# A minibinder against small ribosomal subunit protein bS6m

The target was small ribosomal subunit protein bS6m from Jaculus jaculus.

Target sequence: MPRYELALLLKAMQRPETVAALKRTVEALLDRGAIVRNLESLGERTLPYKISAHSQKHRRAGYFLVDFYAPTTMVDSILDHLSRDTDVVRPTVVKHPLTQEVKECDGIVPVPLQEKLYSTKRSKK

Starting binder sequence: SEFREIARDLLNFLKKIADDPEMMKIARVHLRNFLDFFKKEFAGDPESAREFRNFQYELRELEKNVDDQEKFKKAIKKFEKALQ

In silico complex, binder last:
């Protein structure tokens, strides 16, 4: 089960509404079979440009990182669910670097932290 | 092992939310996902599959006590100690 990072921008809200949105986000991950490692708040930030989401323009957002494992087949469903949440300005999922890429160049170009690749026997040394 | 690493991450997250009764529903689903993952993924790592079987009592104690905040916290601490 690959490891991902969700970068979640929530609209600027009071703490109770922010907590509720985070709970919904975690529930959506868990409902799709994810295992959450960590949830971190990076604080409320001014966006480098206004982002339009759900018929509103946002100048500020709460920025959160969620570190999780999930089935590859469920990532699109997670993003689709979060995109429909009106309190979510932007969800972005990035695959953890350790799970990439061996197939692209036969592993010659950056054999990454190879001792940390757990997903398949082909990735083990 | 991969089991121990993910189990420690599970327990650390469960500790963070166990103080909030509203978060206990999340804890229940999270634990179910952990169990389902290792039931399906054990063939890729025989050592993790063995440890999953070895820690079945601790995992069932977490499941049994997910509705009792005090007992759930105790089950978490016992499991952490067993993982050391």
């Amino acid at each position: 089960m690959p490891r991902y990072e969700l970068a979640l921008l929530l609209k600027a809200m009071q703490r109770p509404e922010t907590v509720a949105a985070l709970k919904r986000t975690v529930e959506a991950l868990l409902d799709r079979g994810a295992i959450v490692r960590n949830l971190e708040s990076l604080g409320e930030r001014t966006l480098p440009y206004k982002i339009s989401a759900h018929s509103q323009k946002h100048r500020r957002a709460g920025y959160f990182l969620v570190d999780f494992y999930a089935p590859t087949t469920m990532v699109d469903s997670i993003l689709d669910h979060l995109s429909r949440d009106t309190d979510v300005v932007r969800p972005t999922v990035v695959k953890h670097p350790l799970t990439q890429e061996v197939k692209e160049c036969d592993g010659i170009v950056p054999v990454p932290l190879q001792e940390k690749l757990y997903s398949t026997k082909r990735s083990k040394k | 092992s991969e089991f121990r690493e993910i189990a420690r991450d599970l327990l650390n997250f469960l500790k963070k939310i166990a103080d909030d009764p509203e978060m206990m529903k999340i804890a229940r689903v999270h634990l179910r996902n952990f169990l389902d993952f290792f039931k399906k993924e054990f063939a890729g790592d025989p050592e993790s599959a063995r440890e999953f079987r070895n820690f079945q009592y601790e995992l069932r104690e977490l499941e049994k006590n997910v509705d009792d905040q005090e007992k759930f916290k105790k089950a978490i601490k016992k499991f952490e100690k067993a993982l050391q």

All structures and effects on binding described here were computed predictions, not measurements.

## Helix 3 and the middle of helix 2

The first design carried the binder mutation E63A, and predicted binding was essentially unchanged. Neither glutamate nor alanine at this helix 3 position made lasting contact with the target, so the starting sequence remained the baseline.

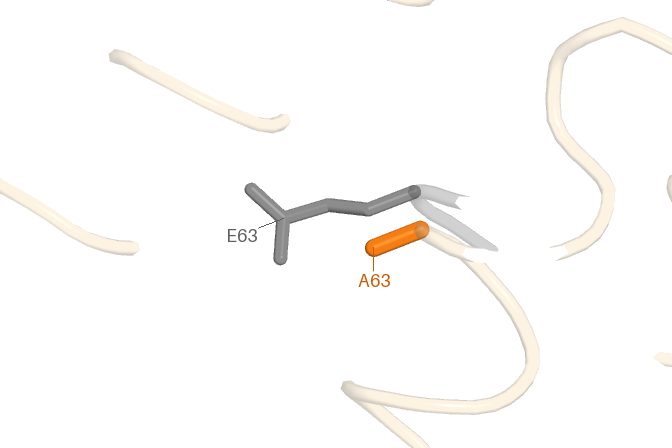
E63A, with no target residue near enough to draw; close-ups show the old side chain in gray, the new one in orange and target residues in blue. Here and below, any dashes link polar atoms that lie close in one sampled model; a bond that most other predictions lack is treated as absent in the text.

H30I, in helix 2, weakened predicted binding and was dropped. The histidine had rested against target L30, I35 and V36 and hydrogen-bonded to the V36 backbone. With isoleucine, the binder could not be placed reliably. A branched, wholly nonpolar side chain may have fitted poorly beside that backbone.

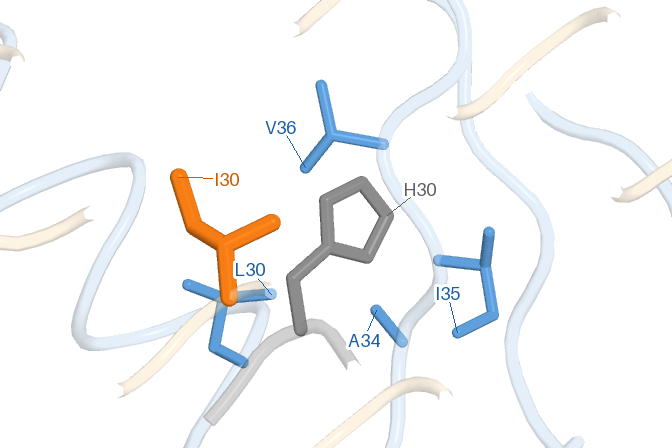
H30I with target L30, A34, I35 and V36.

## The edge of helix 1 and the length of helix 2

E5G left predicted affinity about level and was not kept. The helix 1 glutamate had only grazed target R37, and glycine made no persistent contact, suggesting that the acid contributed little.

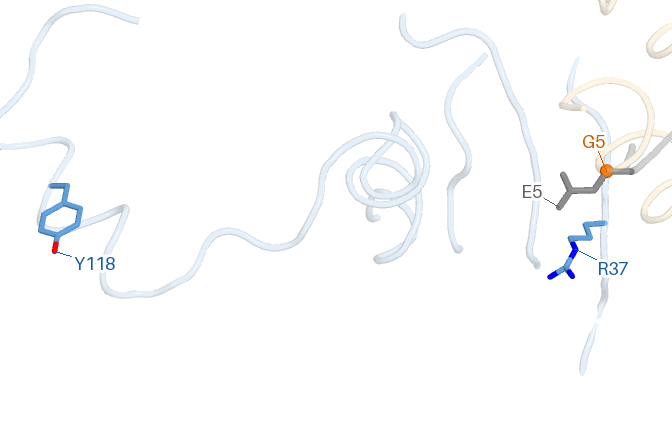
E5G with target R37 and Y118.

With N33M, predicted affinity fell. This helix 2 asparagine had lain against target G33 and hydrogen-bonded to the backbone of target L30 and A34. Methionine cannot replace those amide bonds, which probably explains why no dependable binding arrangement emerged. N33 stayed.

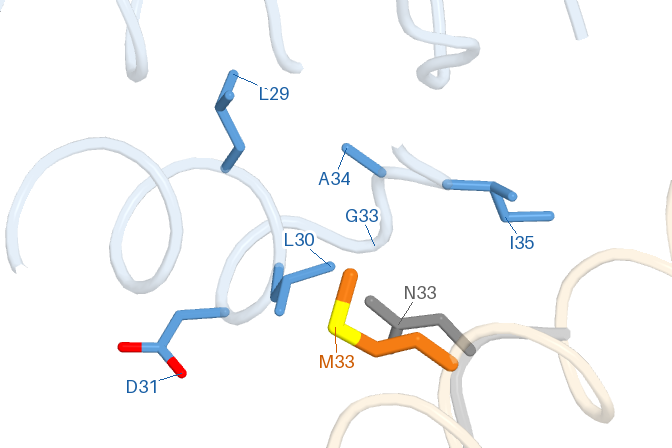
N33M laid onto the earlier design's pose, with target L29, L30, D31, G33, A34 and I35.

M23E made little difference to predicted binding. The helix 2 methionine had leaned on target K23, whereas the glutamate formed a salt bridge with target R45, with the binder docked differently. This was therefore no simple addition to the existing interface, and the baseline stood.

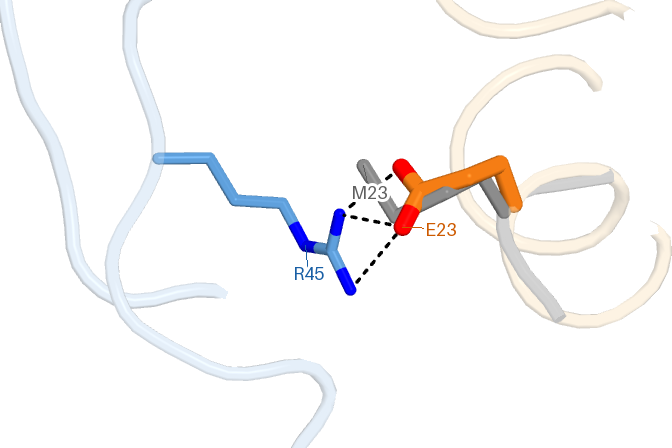
M23E with target R45, the old binder laid onto the new pose.

Predicted binding was weaker with F37T, which was discarded. Farther along helix 2, the phenylalanine had covered target M1 and I35, and the threonine design had no convincing placement. A short polar side chain was probably a poor partner for these hydrophobic residues.

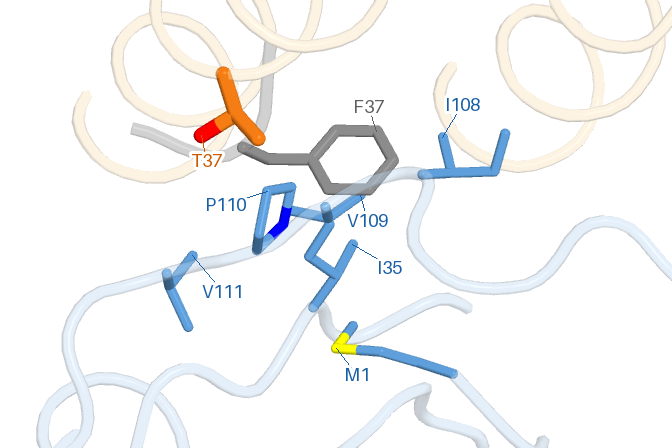
F37T with target M1, I35, I108, V109, P110 and V111.

E5W lowered predicted affinity and was also left behind. The glutamate's marginal contact with target R37 gave way to a complex whose arrangement was uncertain. Since glycine had been tolerated here, tryptophan's bulk was a likelier cause than the lost charge.

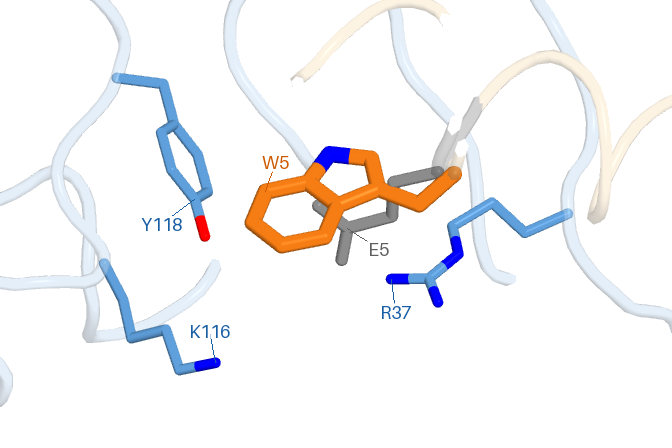
E5W laid onto the earlier design's pose, with target R37, K116 and Y118.

## The acidic face of the target helix

V29K strengthened predicted binding and became the baseline. Valine, in binder helix 2, had touched only target L30. Lysine preserved that contact, lay along target E27, and formed salt bridges with E27 and D31. It apparently suited both features of this surface, offering a hydrocarbon stem to the leucine and a positive tip to the acids.

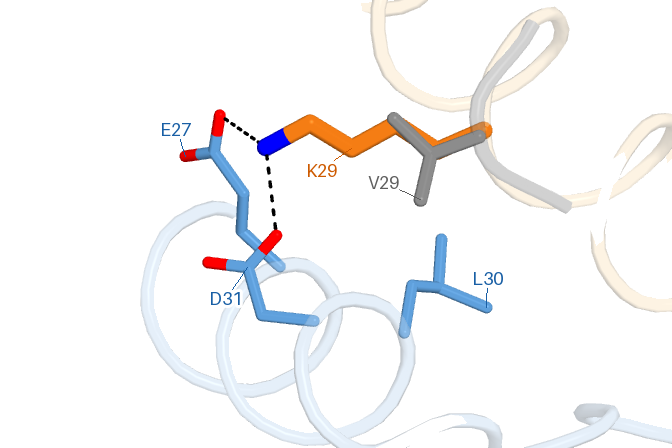
V29K with target E27, L30 and D31.

## The target's N-terminus and strand edge

On this new baseline, F37V gave about the same predicted affinity and was not adopted. Valine still touched target M1 and I35. Elsewhere, binder F13 gained contact with target N38, while binder I26 lost target L30 and binder H30 lost target I35. Binder N33 traded its hydrogen bond to target L30 for packing against it.

Valine and threonine are similar in size, so their different outcomes suggested a need for nonpolar character near the base of this side chain, although they were tested on different baselines.

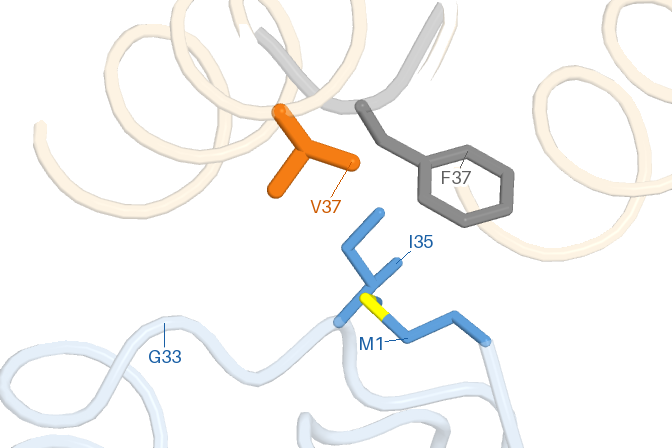
F37V with target M1, G33 and I35.

K16F, in helix 1, resulted in weaker predicted binding, so the lysine stayed. Its hydrogen bond to target N38 was replaced by phenylalanine packing against target L39, and binder I26 lost contact with target L30. The new hydrophobic contact apparently did not make up for these losses.

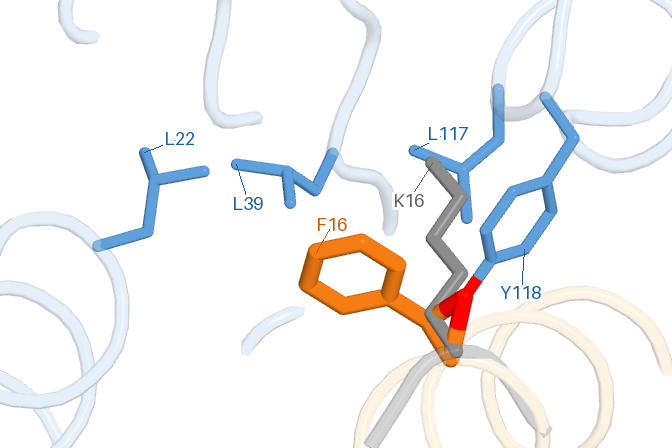
K16F with target L22, L39, L117 and Y118, the old binder laid onto the new pose.

F37Y raised predicted affinity and joined V29K in the baseline. Tyrosine gave up phenylalanine's contact with target I35, but still lay against target M1 and added a hydrogen bond to its backbone. Binder E2 also gained a hydrogen bond to that backbone, and binder F34 now covered target I35. Unlike threonine, tyrosine carries its hydroxyl beyond a nonpolar ring, which plausibly let it serve both the greasy side chain and the polar backbone of M1.

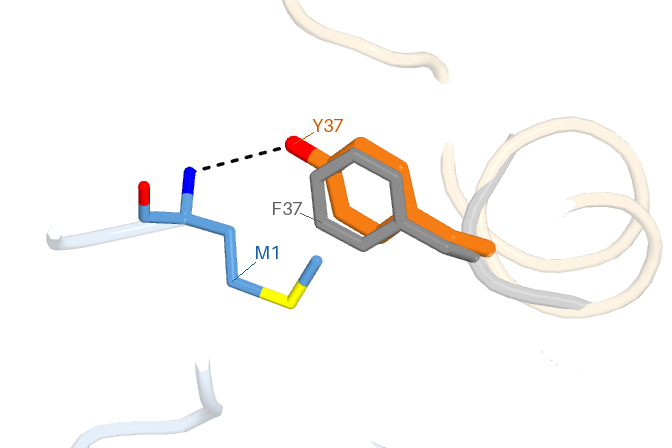
F37Y with target M1, the old binder laid onto the new pose.

Predicted affinity dropped with K16L, and the mutation was set aside. Leucine lost the hydrogen bond to target N38 and found no steady partner. Binder F13 gained contact with target V26, but binder E2 lost its bond to target M1. Both hydrophobic replacements of K16 had removed the N38 bond, suggesting that this polar contact mattered.

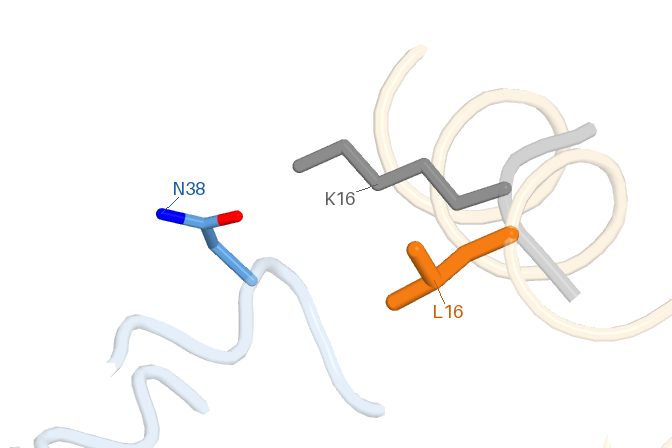
K16L with target N38.

## The center of the interface

H30S made predicted binding stronger and was carried into the baseline. Serine only brushed target L30, I35 and V36, without histidine's hydrogen bond to the V36 backbone, and binder I26 lost contact with target E27. These losses did not explain the gain. A small polar residue may have relieved crowding where isoleucine had fitted badly, although that mutation was tested on an earlier baseline. Either way, histidine's hydrogen bond was dispensable here.

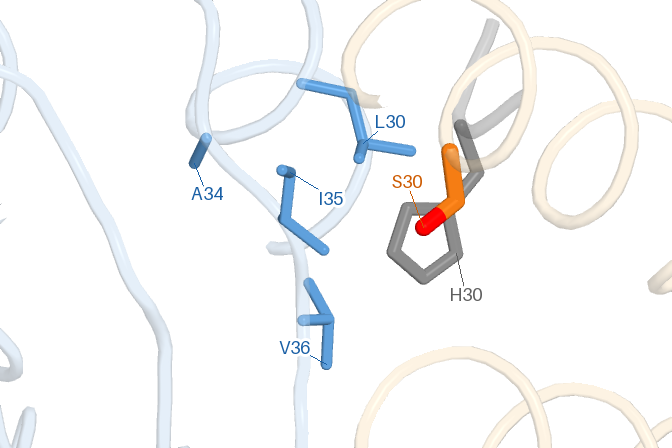
H30S with target L30, A34, I35 and V36.

## The rim of the interface

E2R, at the start of helix 1, gave lower predicted affinity and was not retained. Glutamate and arginine both hydrogen-bonded to the backbone of target M1, so the contacts offered no explanation. A positive charge may simply have been less welcome near the target's amino terminus.

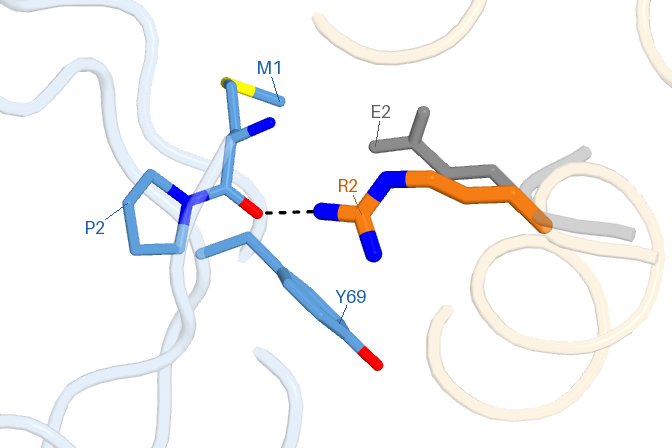
E2R with target M1, P2 and Y69.

With M23F, predicted binding held roughly steady, and the baseline was unchanged. Phenylalanine rested on target K23 as methionine had, and the backbone of binder E22 gained a hydrogen bond to that lysine. Either nonpolar side chain seemed adequate against the lysine's stem.

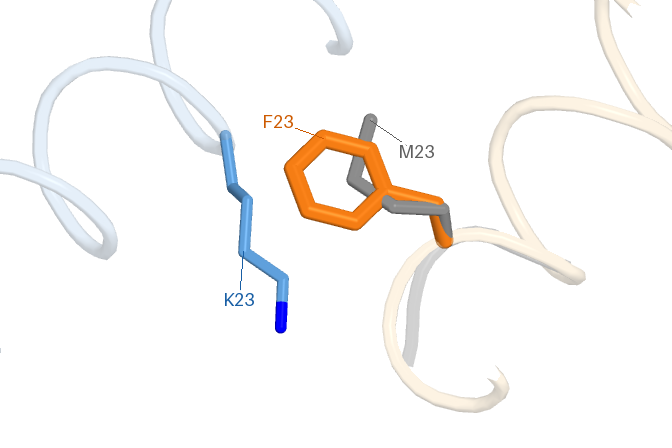
M23F with target K23, the old binder laid onto the new pose.

D36R had no appreciable effect on predicted affinity and was not kept. Neither side chain at this helix 2 position engaged the target consistently, so the reversed charge had no evident partner.

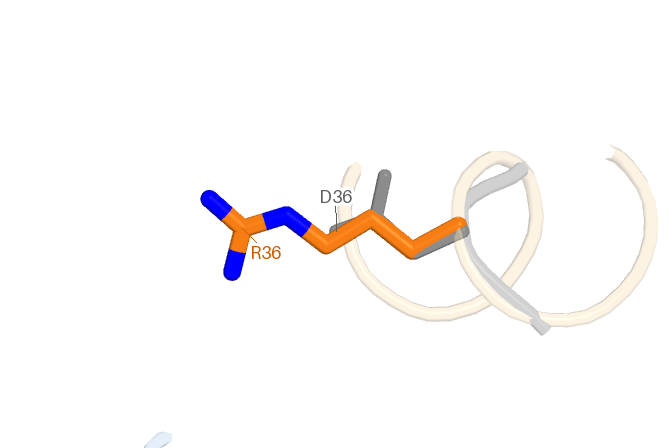
D36R, with no target residue near enough to draw.

## What the target wants from a binder

The best design combined V29K, F37Y and H30S. Its predicted binding was far stronger than that of the starting design, and its interface was modelled with confidence.

Final binder sequence: SEFREIARDLLNFLKKIADDPEMMKIARKSLRNFLDYFKKEFAGDPESAREFRNFQYELRELEKNVDDQEKFKKAIKKFEKALQ

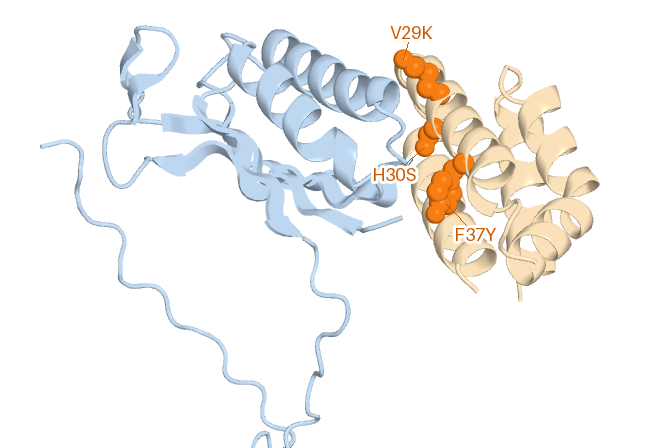
The whole final complex, with the target in pale blue, the binder in pale orange and side chains that differ from the start as orange spheres.

The predictions favored a binder whose first two helices covered a hydrophobic patch bordered by charges and accessible backbone. In the final model, binder I6, L10 and F34 met target I35, binder F13 lay against target V36 and R37, and binder I26 covered target V26 and L30. Around them, binder D9 paired with target R37 and hydrogen-bonded to Y69, while binder E22 paired with target K23. None of these binder positions was mutated, so their importance was inferred from contacts alone.

On helix 2, the predictions favored a long, positive side chain at position 29, where lysine ended up against target L30 and D31. They preferred small, polar serine at 30, asparagine at 33 for the backbone of target L30 and A34, and tyrosine at 37 for target M1. On helix 1, they favored keeping lysine at 16 for target N38 and glutamate at 2 beside target M1. Binder positions 23, 36 and 63 tolerated the replacements tried, although glutamate at 23 came with a different docking arrangement.

The predictions argued against hydrophobic replacements at binder positions 16 and 33, isoleucine at 30, threonine at 37, tryptophan at 5 and arginine at 2. Overall, they favored matching each side chain's size and polarity to its surroundings over simply adding hydrophobic surface.